How can a small protein grip a patch that mixes greasy side chains, polar groups and the exposed edge of a beta sheet? It must cover the hydrophobic surface while offering hydrogen bonds to the polar atoms it shields from water. The target here is a DUF424 family protein from the TACK group, and the binder is an 89-residue minibinder.

Target sequence: MACDEASRKQGFYVKVHCANDQVLVAACDAELLGKAIRTKGGLDIYVSERFYGGSLMTPEDALEAMKSATSLNLMGNRIVNLALSSKIGHPDSVMVVGGVAHLILIHV

Starting binder: QKKKKWVALGSIKDKKTRKKVLKKVKKKLKKFADDEDEDLTDFIKSLLKAIKKDPLVDILLIQHQIQNKFDIEALFKFNRIIASVIANQ

Predicted complex (target, then binder):
Amino acid sequence: MACDEASRKQGFYVKVHCANDQVLVAACDAELLGKAIRTKGGLDIYVSERFYGGSLMTPEDALEAMKSATSLNLMGNRIVNLALSSKIGHPDSVMVVGGVAHLILIHV
Amino acid sequence: QKKKKWVALGSIKDKKTRKKVLKKVKKKLKKFADDEDEDLTDFIKSLLKAIKKDPLVDILLIQHQIQNKFDIEALFKFNRIIASVIANQ
Repeated sequence: MACDEASRKQGFYVKVHCANDQVLVAACDAELLGKAIRTKGGLDIYVSERFYGGSLMTPEDALEAMKSATSLNLMGNRIVNLALSSKIGHPDSVMVVGGVAHLILIHV
Repeated sequence: QKKKKWVALGSIKDKKTRKKVLKKVKKKLKKFADDEDEDLTDFIKSLLKAIKKDPLVDILLIQHQIQNKFDIEALFKFNRIIASVIANQ
């Protein structure tokens, strides 16, 4: 159904990982979950459900989660653009691998 | 009020500097892992033998393997190593 497809393309999977005083937010475009991203070196990057497979979130909720993190692992063109539009990260720091944007920020 | 400082994995654009970062990360990971997990050290060495010509993509691949195969505390330790090396460039 077109409505179901559009809804998945509007949402994001977000999983929060906590240890001690560290909060890592792993988020990906919802359509990427469980898929492999091909790299030109023949190795795949897996959008693993164990790491990214948390709650399906709207853009607004995903942004709120990202703002509370001490580190961010963002996978996908849509989630990276969302973060940049809200001044999270910088375009010069985006890595594009296999046609997919990655943004990894670590608080020091 | 102390301002938060963020380090981005992709912030280093110079290829020579990227190779230096990768070399330093490998060294620190090996030192850190010597007493904890020989399998992680051997796994990283294996991945880096398949290196193409983009060291930051290689670091990203290592990060993904750590997050997929080891616990979140190992990933936090790896992230601290990456951030430390990048911050000193």

Every structure and effect on binding below is a plausible computed guess, not a measurement. Each candidate adds swaps to the template, the best binder so far, and is compared with it. Residues belong to the binder unless marked as the target's.

## Candidate 1

Q: What does G10N/A50V/K52L/F76R do?

A: It ranks worse. F76, on helix 4, covers target A19, Q22 and L24, whereas arginine keeps only Q22. A charged chain probably suits this partly greasy patch poorly, though position 52 also loses target G41.

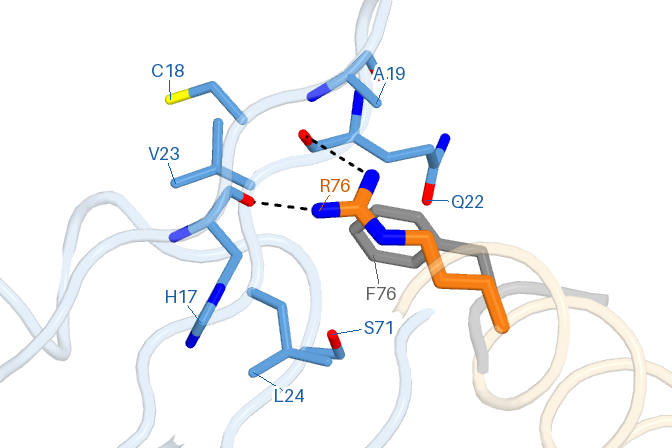
F76R beside target A19, Q22 and L24, with the old side chain gray, the new one orange and target residues blue. Each close-up shows one of several predicted models, with close polar atoms joined by dashes; the description keeps to bonds found in a majority of the models.

## Candidate 2

Q: How does V7A/F70H/E73D/L75K fare?

A: It comes out behind in the prediction. In the binder's strand, A7 retains the backbone hydrogen bond to target I106 but no longer reaches target V108. Loop position 70 loses its bond to target R50. Either loss could contribute.

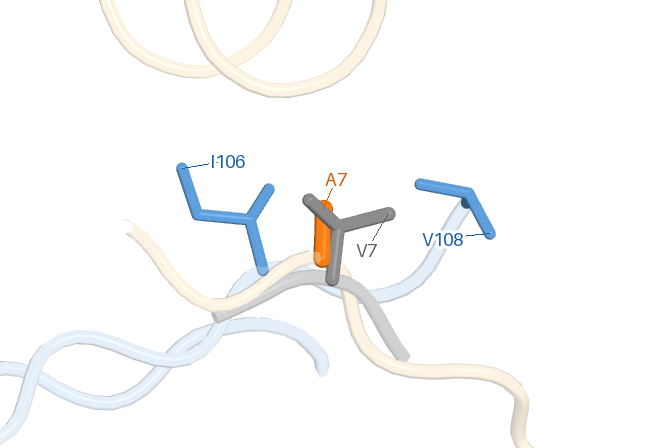
V7A with target I106 and V108.

## Candidate 3

Q: What about L61V/D71P?

A: The pair is predicted to strengthen binding and becomes the template. On helix 3, V61 makes less contact than leucine did with target L43 and I45, while I51 now meets target L43. The contacts offer no clear explanation, though proline may stiffen the loop before helix 4.

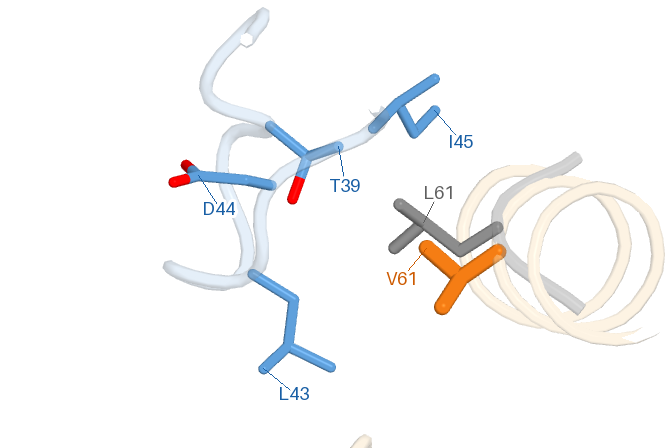
L61V near target T39, L43 and I45.

## Candidate 4

Q: Does A8S/V57E change the ranking?

A: It ranks about level, so the template stays. E57, on helix 3, adds hydrogen bonds to the backbone of target K40 and G41. S8 bonds to the backbone of target I104, but L9 loses its hold there. Gains and losses may cancel.

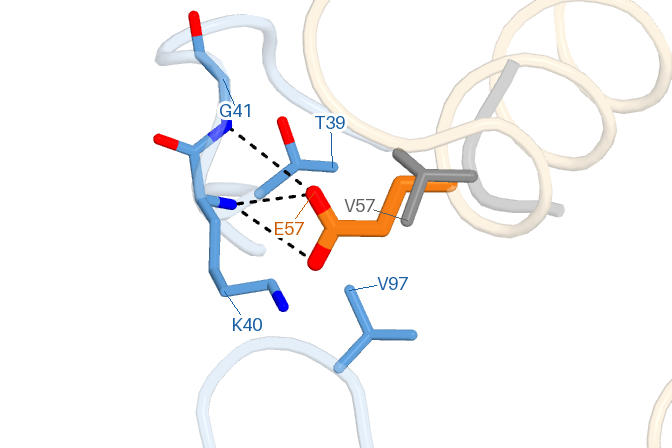
V57E with target T39, K40 and G41.

## Candidate 5

Q: Where does L9K/V57A land?

A: This candidate is expected to be a weaker binder. Just past the strand, lysine loses leucine's contact with target M95 and its backbone bond to target I104, while A57 lets go of target T39. Both swaps plausibly leave nonpolar surface uncovered.

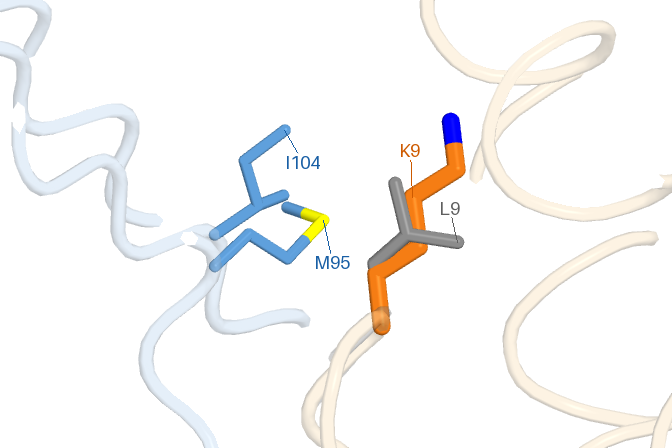
L9K with target M95 and I104.

## Candidate 6

Q: What follows from K4H/A8L?

A: It ranks worse. H4 lies against target H107, as lysine did. L8 presses on target S93 and L105, which alanine only grazes, so added contact does not guarantee a better fit.

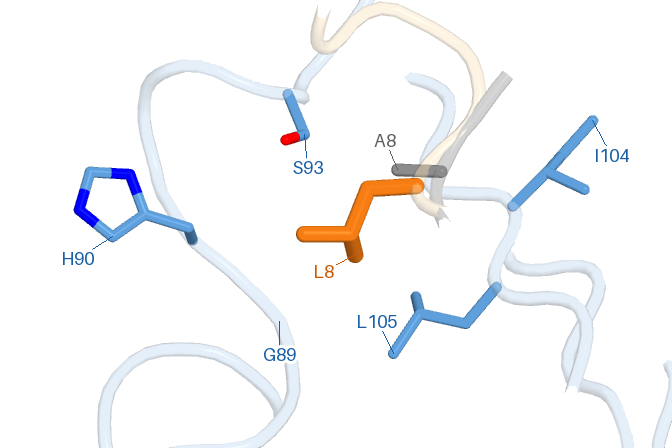
A8L near target S93, I104 and L105.

## Candidate 7

Q: And A8L/I72F?

A: It comes out far behind in the prediction. L8 again meets target S93 and L105, and on helix 4, F72 spreads from target H17 to R50 and F51. Both candidates with L8 fall back, suggesting limited room there, although neither isolates it.

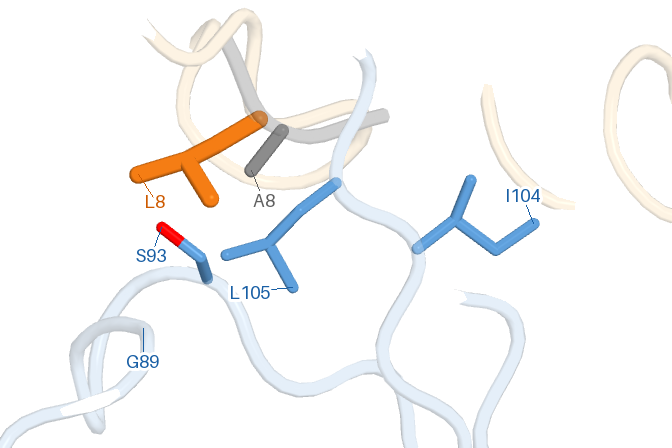
A8L with target G89, S93, I104 and L105.

## Candidate 8

Q: How does K4W/L60F/H64F/Q67L compare?

A: These swaps are predicted to weaken binding. On helix 3, F60 touches more of the target, but F64 forfeits histidine's hydrogen bond to target H102, and L67 forfeits glutamine's to target N73. Those polar groups may end up covered without partners.

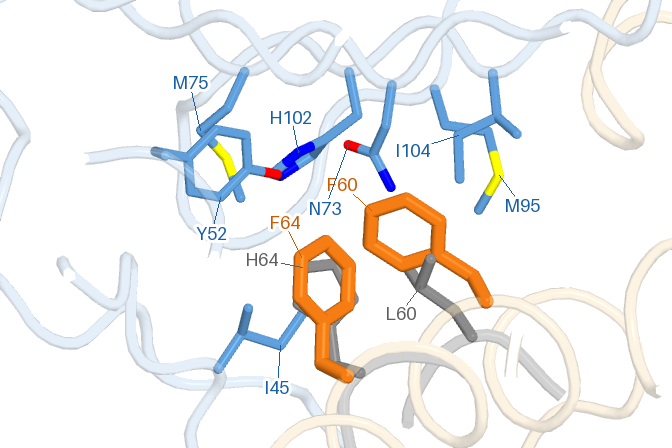
H64F and L60F among target I45, Y52, M95 and H102.

## Candidate 9

Q: What does S11R/E73Q bring?

A: It ranks worse. Loop residue R11 only brushes target D92, forming no steady salt bridge. Q73 eases away from target A19, and V57 loses target T39. These small shifts do not clearly explain the result.

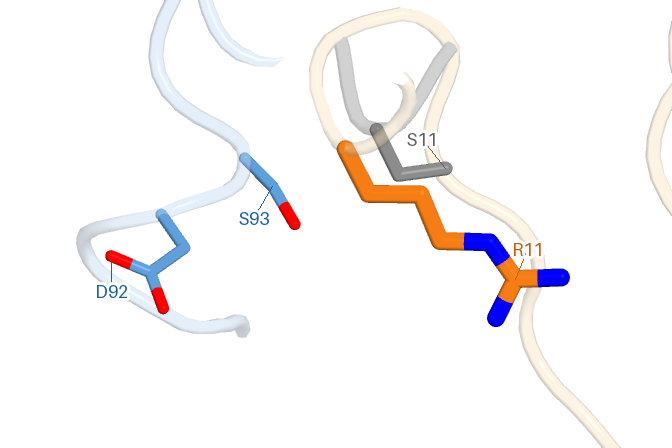
S11R near target D92 and S93.

## Candidate 10

Q: What happens with K5R/V57E?

A: It comes out ahead in the prediction and becomes the template. R5 keeps lysine's contacts with target V108. E57 adds contact with target K40 and hydrogen bonds to the K40 and G41 backbone, whose amides could suit a carboxylate. That may drive the gain, but V57E with A8S was neutral, so the accompanying swap matters.

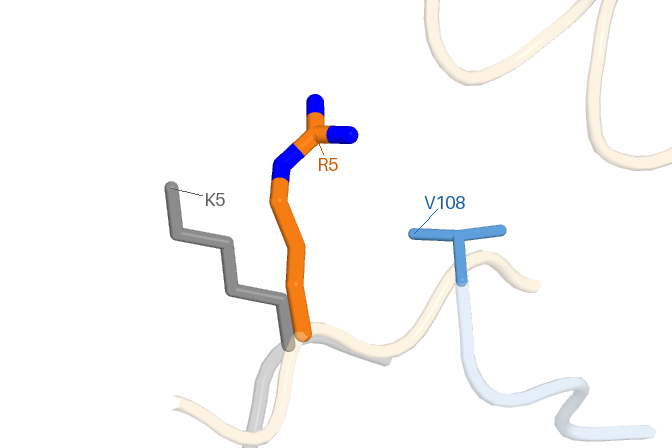
K5R beside target V108.

## Candidate 11

Q: How does L22F/K53G/L75T/I86L turn out?

A: It ranks better, and all four swaps carry forward. T75 withdraws from target F51, which I72 now touches, and F76 extends to target H17 and C18. The smaller residue may let helix 4 settle differently. However, G53 also loosens from target G41, and F22 and L86 could act through the fold, so no swap gets sole credit.

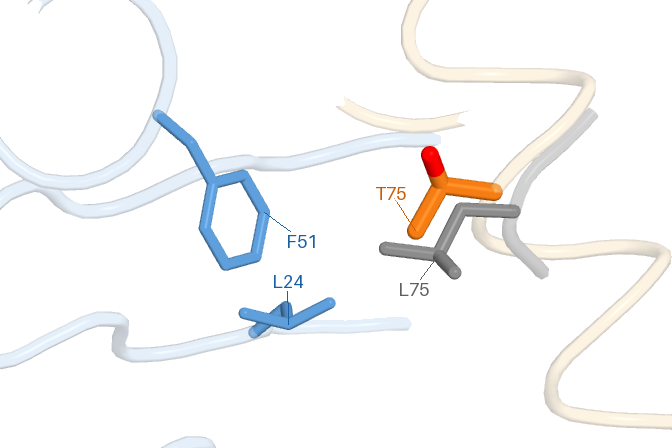
L75T near target L24 and F51.

## Candidate 12

Q: Does K2S/A83G make a difference?

A: The prediction hardly moves, and the template stays. Position 2 has no lasting target contact either way. G83 gives up most of alanine's contact with target I106, which appears dispensable, perhaps because V7, N79 and I82 also cover that residue.

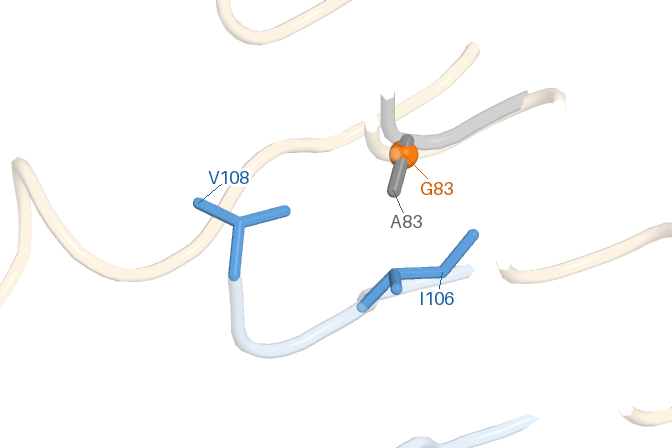
A83G with target I106 and V108.

## Candidate 13

Q: What comes of R5A/A8S?

A: It ranks about the same and is not kept. A5 loses side-chain contact with target V108 but preserves the backbone bond, which may be what counts. S8 again bonds to target I104 as L9's bond disappears, and S11 gains one to target S93.

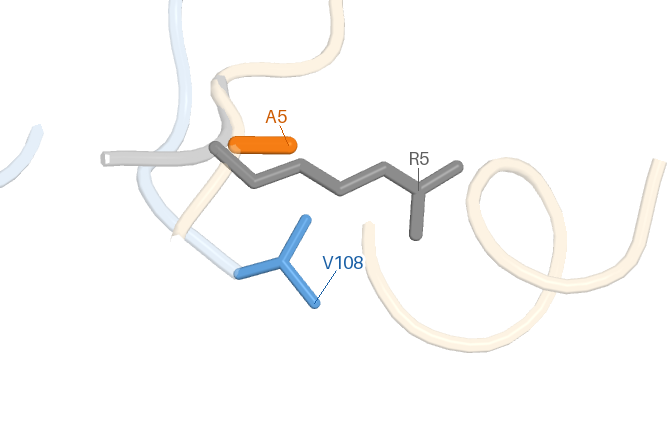
R5A beside target V108.

## Candidate 14

Q: How about A8V/L9F/G10K/Q65P?

A: A much weaker binder is expected. The larger residues at 8 to 10 add contacts, yet position 9 loses its backbone bond to target I104, V7 its side-chain contact with target I106, and K13 its bond to target D92. Bulk may displace the strand, and proline could also disrupt helix 3.

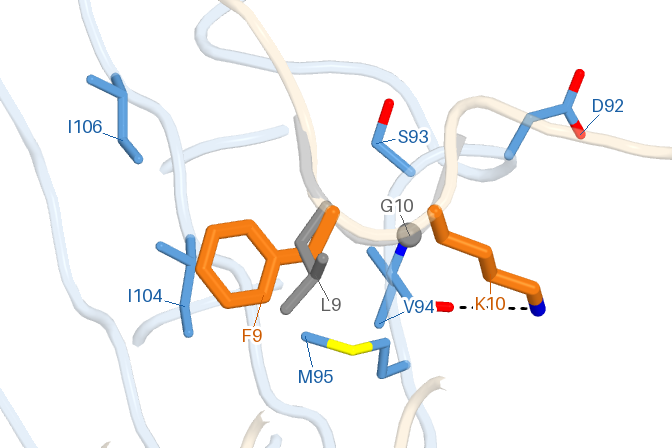
L9F and G10K near target S93, V94, M95, I104 and I106.

## Candidate 15

Q: Where does L9F/Q65E/F76E/R80Q rank?

A: It ranks far worse. E76 abandons target H17, C18 and L24, and Q80 loses arginine's hydrogen bonds to target Q22 and the H107 backbone. As with F76R, charge seems a poor substitute for the ring. F9 keeps its backbone bond this time, but could still contribute.

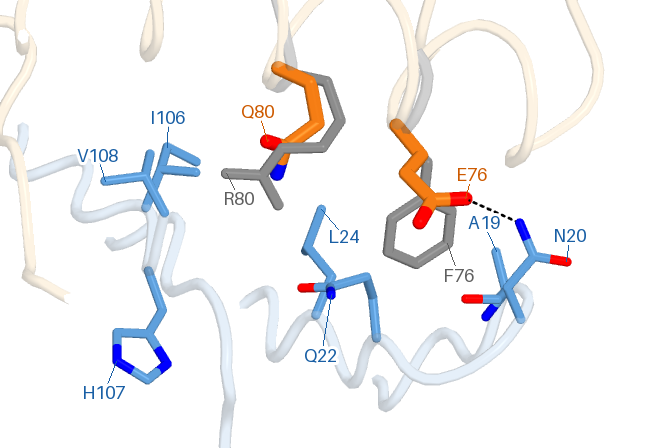
F76E and R80Q near target A19, Q22, L24 and H107.

## Candidate 16

Q: What is the effect of R5K/E57Q/Q67E/R80I?

A: It is predicted to weaken binding sharply. K5 and Q57 largely preserve their contacts. E67 loses the backbone bond to target R50, I80 leaves the interface, and H64's bond to target H102 vanishes. This second steep fall without R80 suggests its long polar reach matters, though neither case isolates it.

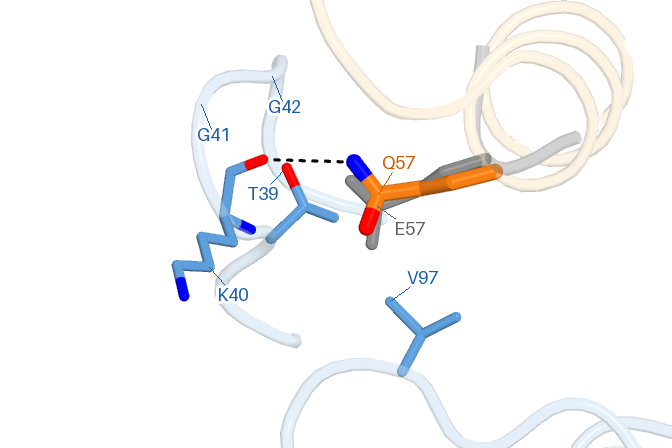
E57Q with target T39, K40 and V97.

## Candidate 17

Q: What does K13L/P71A do?

A: It comes out behind in the prediction. Loop residue L13 loses lysine's hydrogen bond to the backbone of target D92. A71 skims target R50 as proline did, but may leave its loop more flexible.

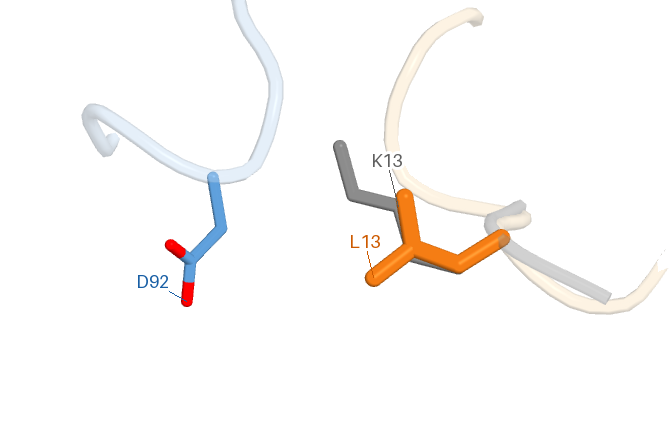
K13L beside target D92.

## What this target wants

The best design is candidate 11, which carries K5R/L22F/K53G/V57E/L61V/D71P/L75T/I86L. It ranks far better than the start, and its interface is predicted with confidence.

Final binder: QKKKRWVALGSIKDKKTRKKVFKKVKKKLKKFADDEDEDLTDFIKSLLKAIKGDPLEDILVIQHQIQNKFPIEATFKFNRIIASVLANQ

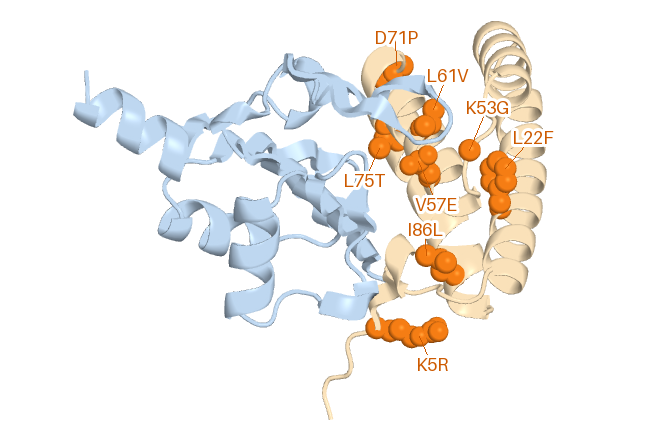
The final complex, with the target pale blue, the binder pale orange and side chains that differ from the start as orange spheres.

Most swaps come in groups, so these preferences are inferences. The predictions favor a strand paired with the target's I104 to V108 edge, with W6, V7 and L9 supplying hydrophobic cover and a small residue at 8. On helix 3, they favor aliphatic side chains at 60 and 61, with hydrogen bonders alongside: E57 for target K40, H64 for target H102 and Q67 for target N73. Helix 4 does best with an aromatic F76 over target H17, A19 and L24, and R80 reaching target Q22 and H107. In the loops, K13 and P71 seem worth keeping, while positions 5 and 83 appear to tolerate smaller residues.

The predictions disfavor charge at 9 or 76, bulk at 8 and 9, and greasy replacements for side chains that hydrogen-bond to the target.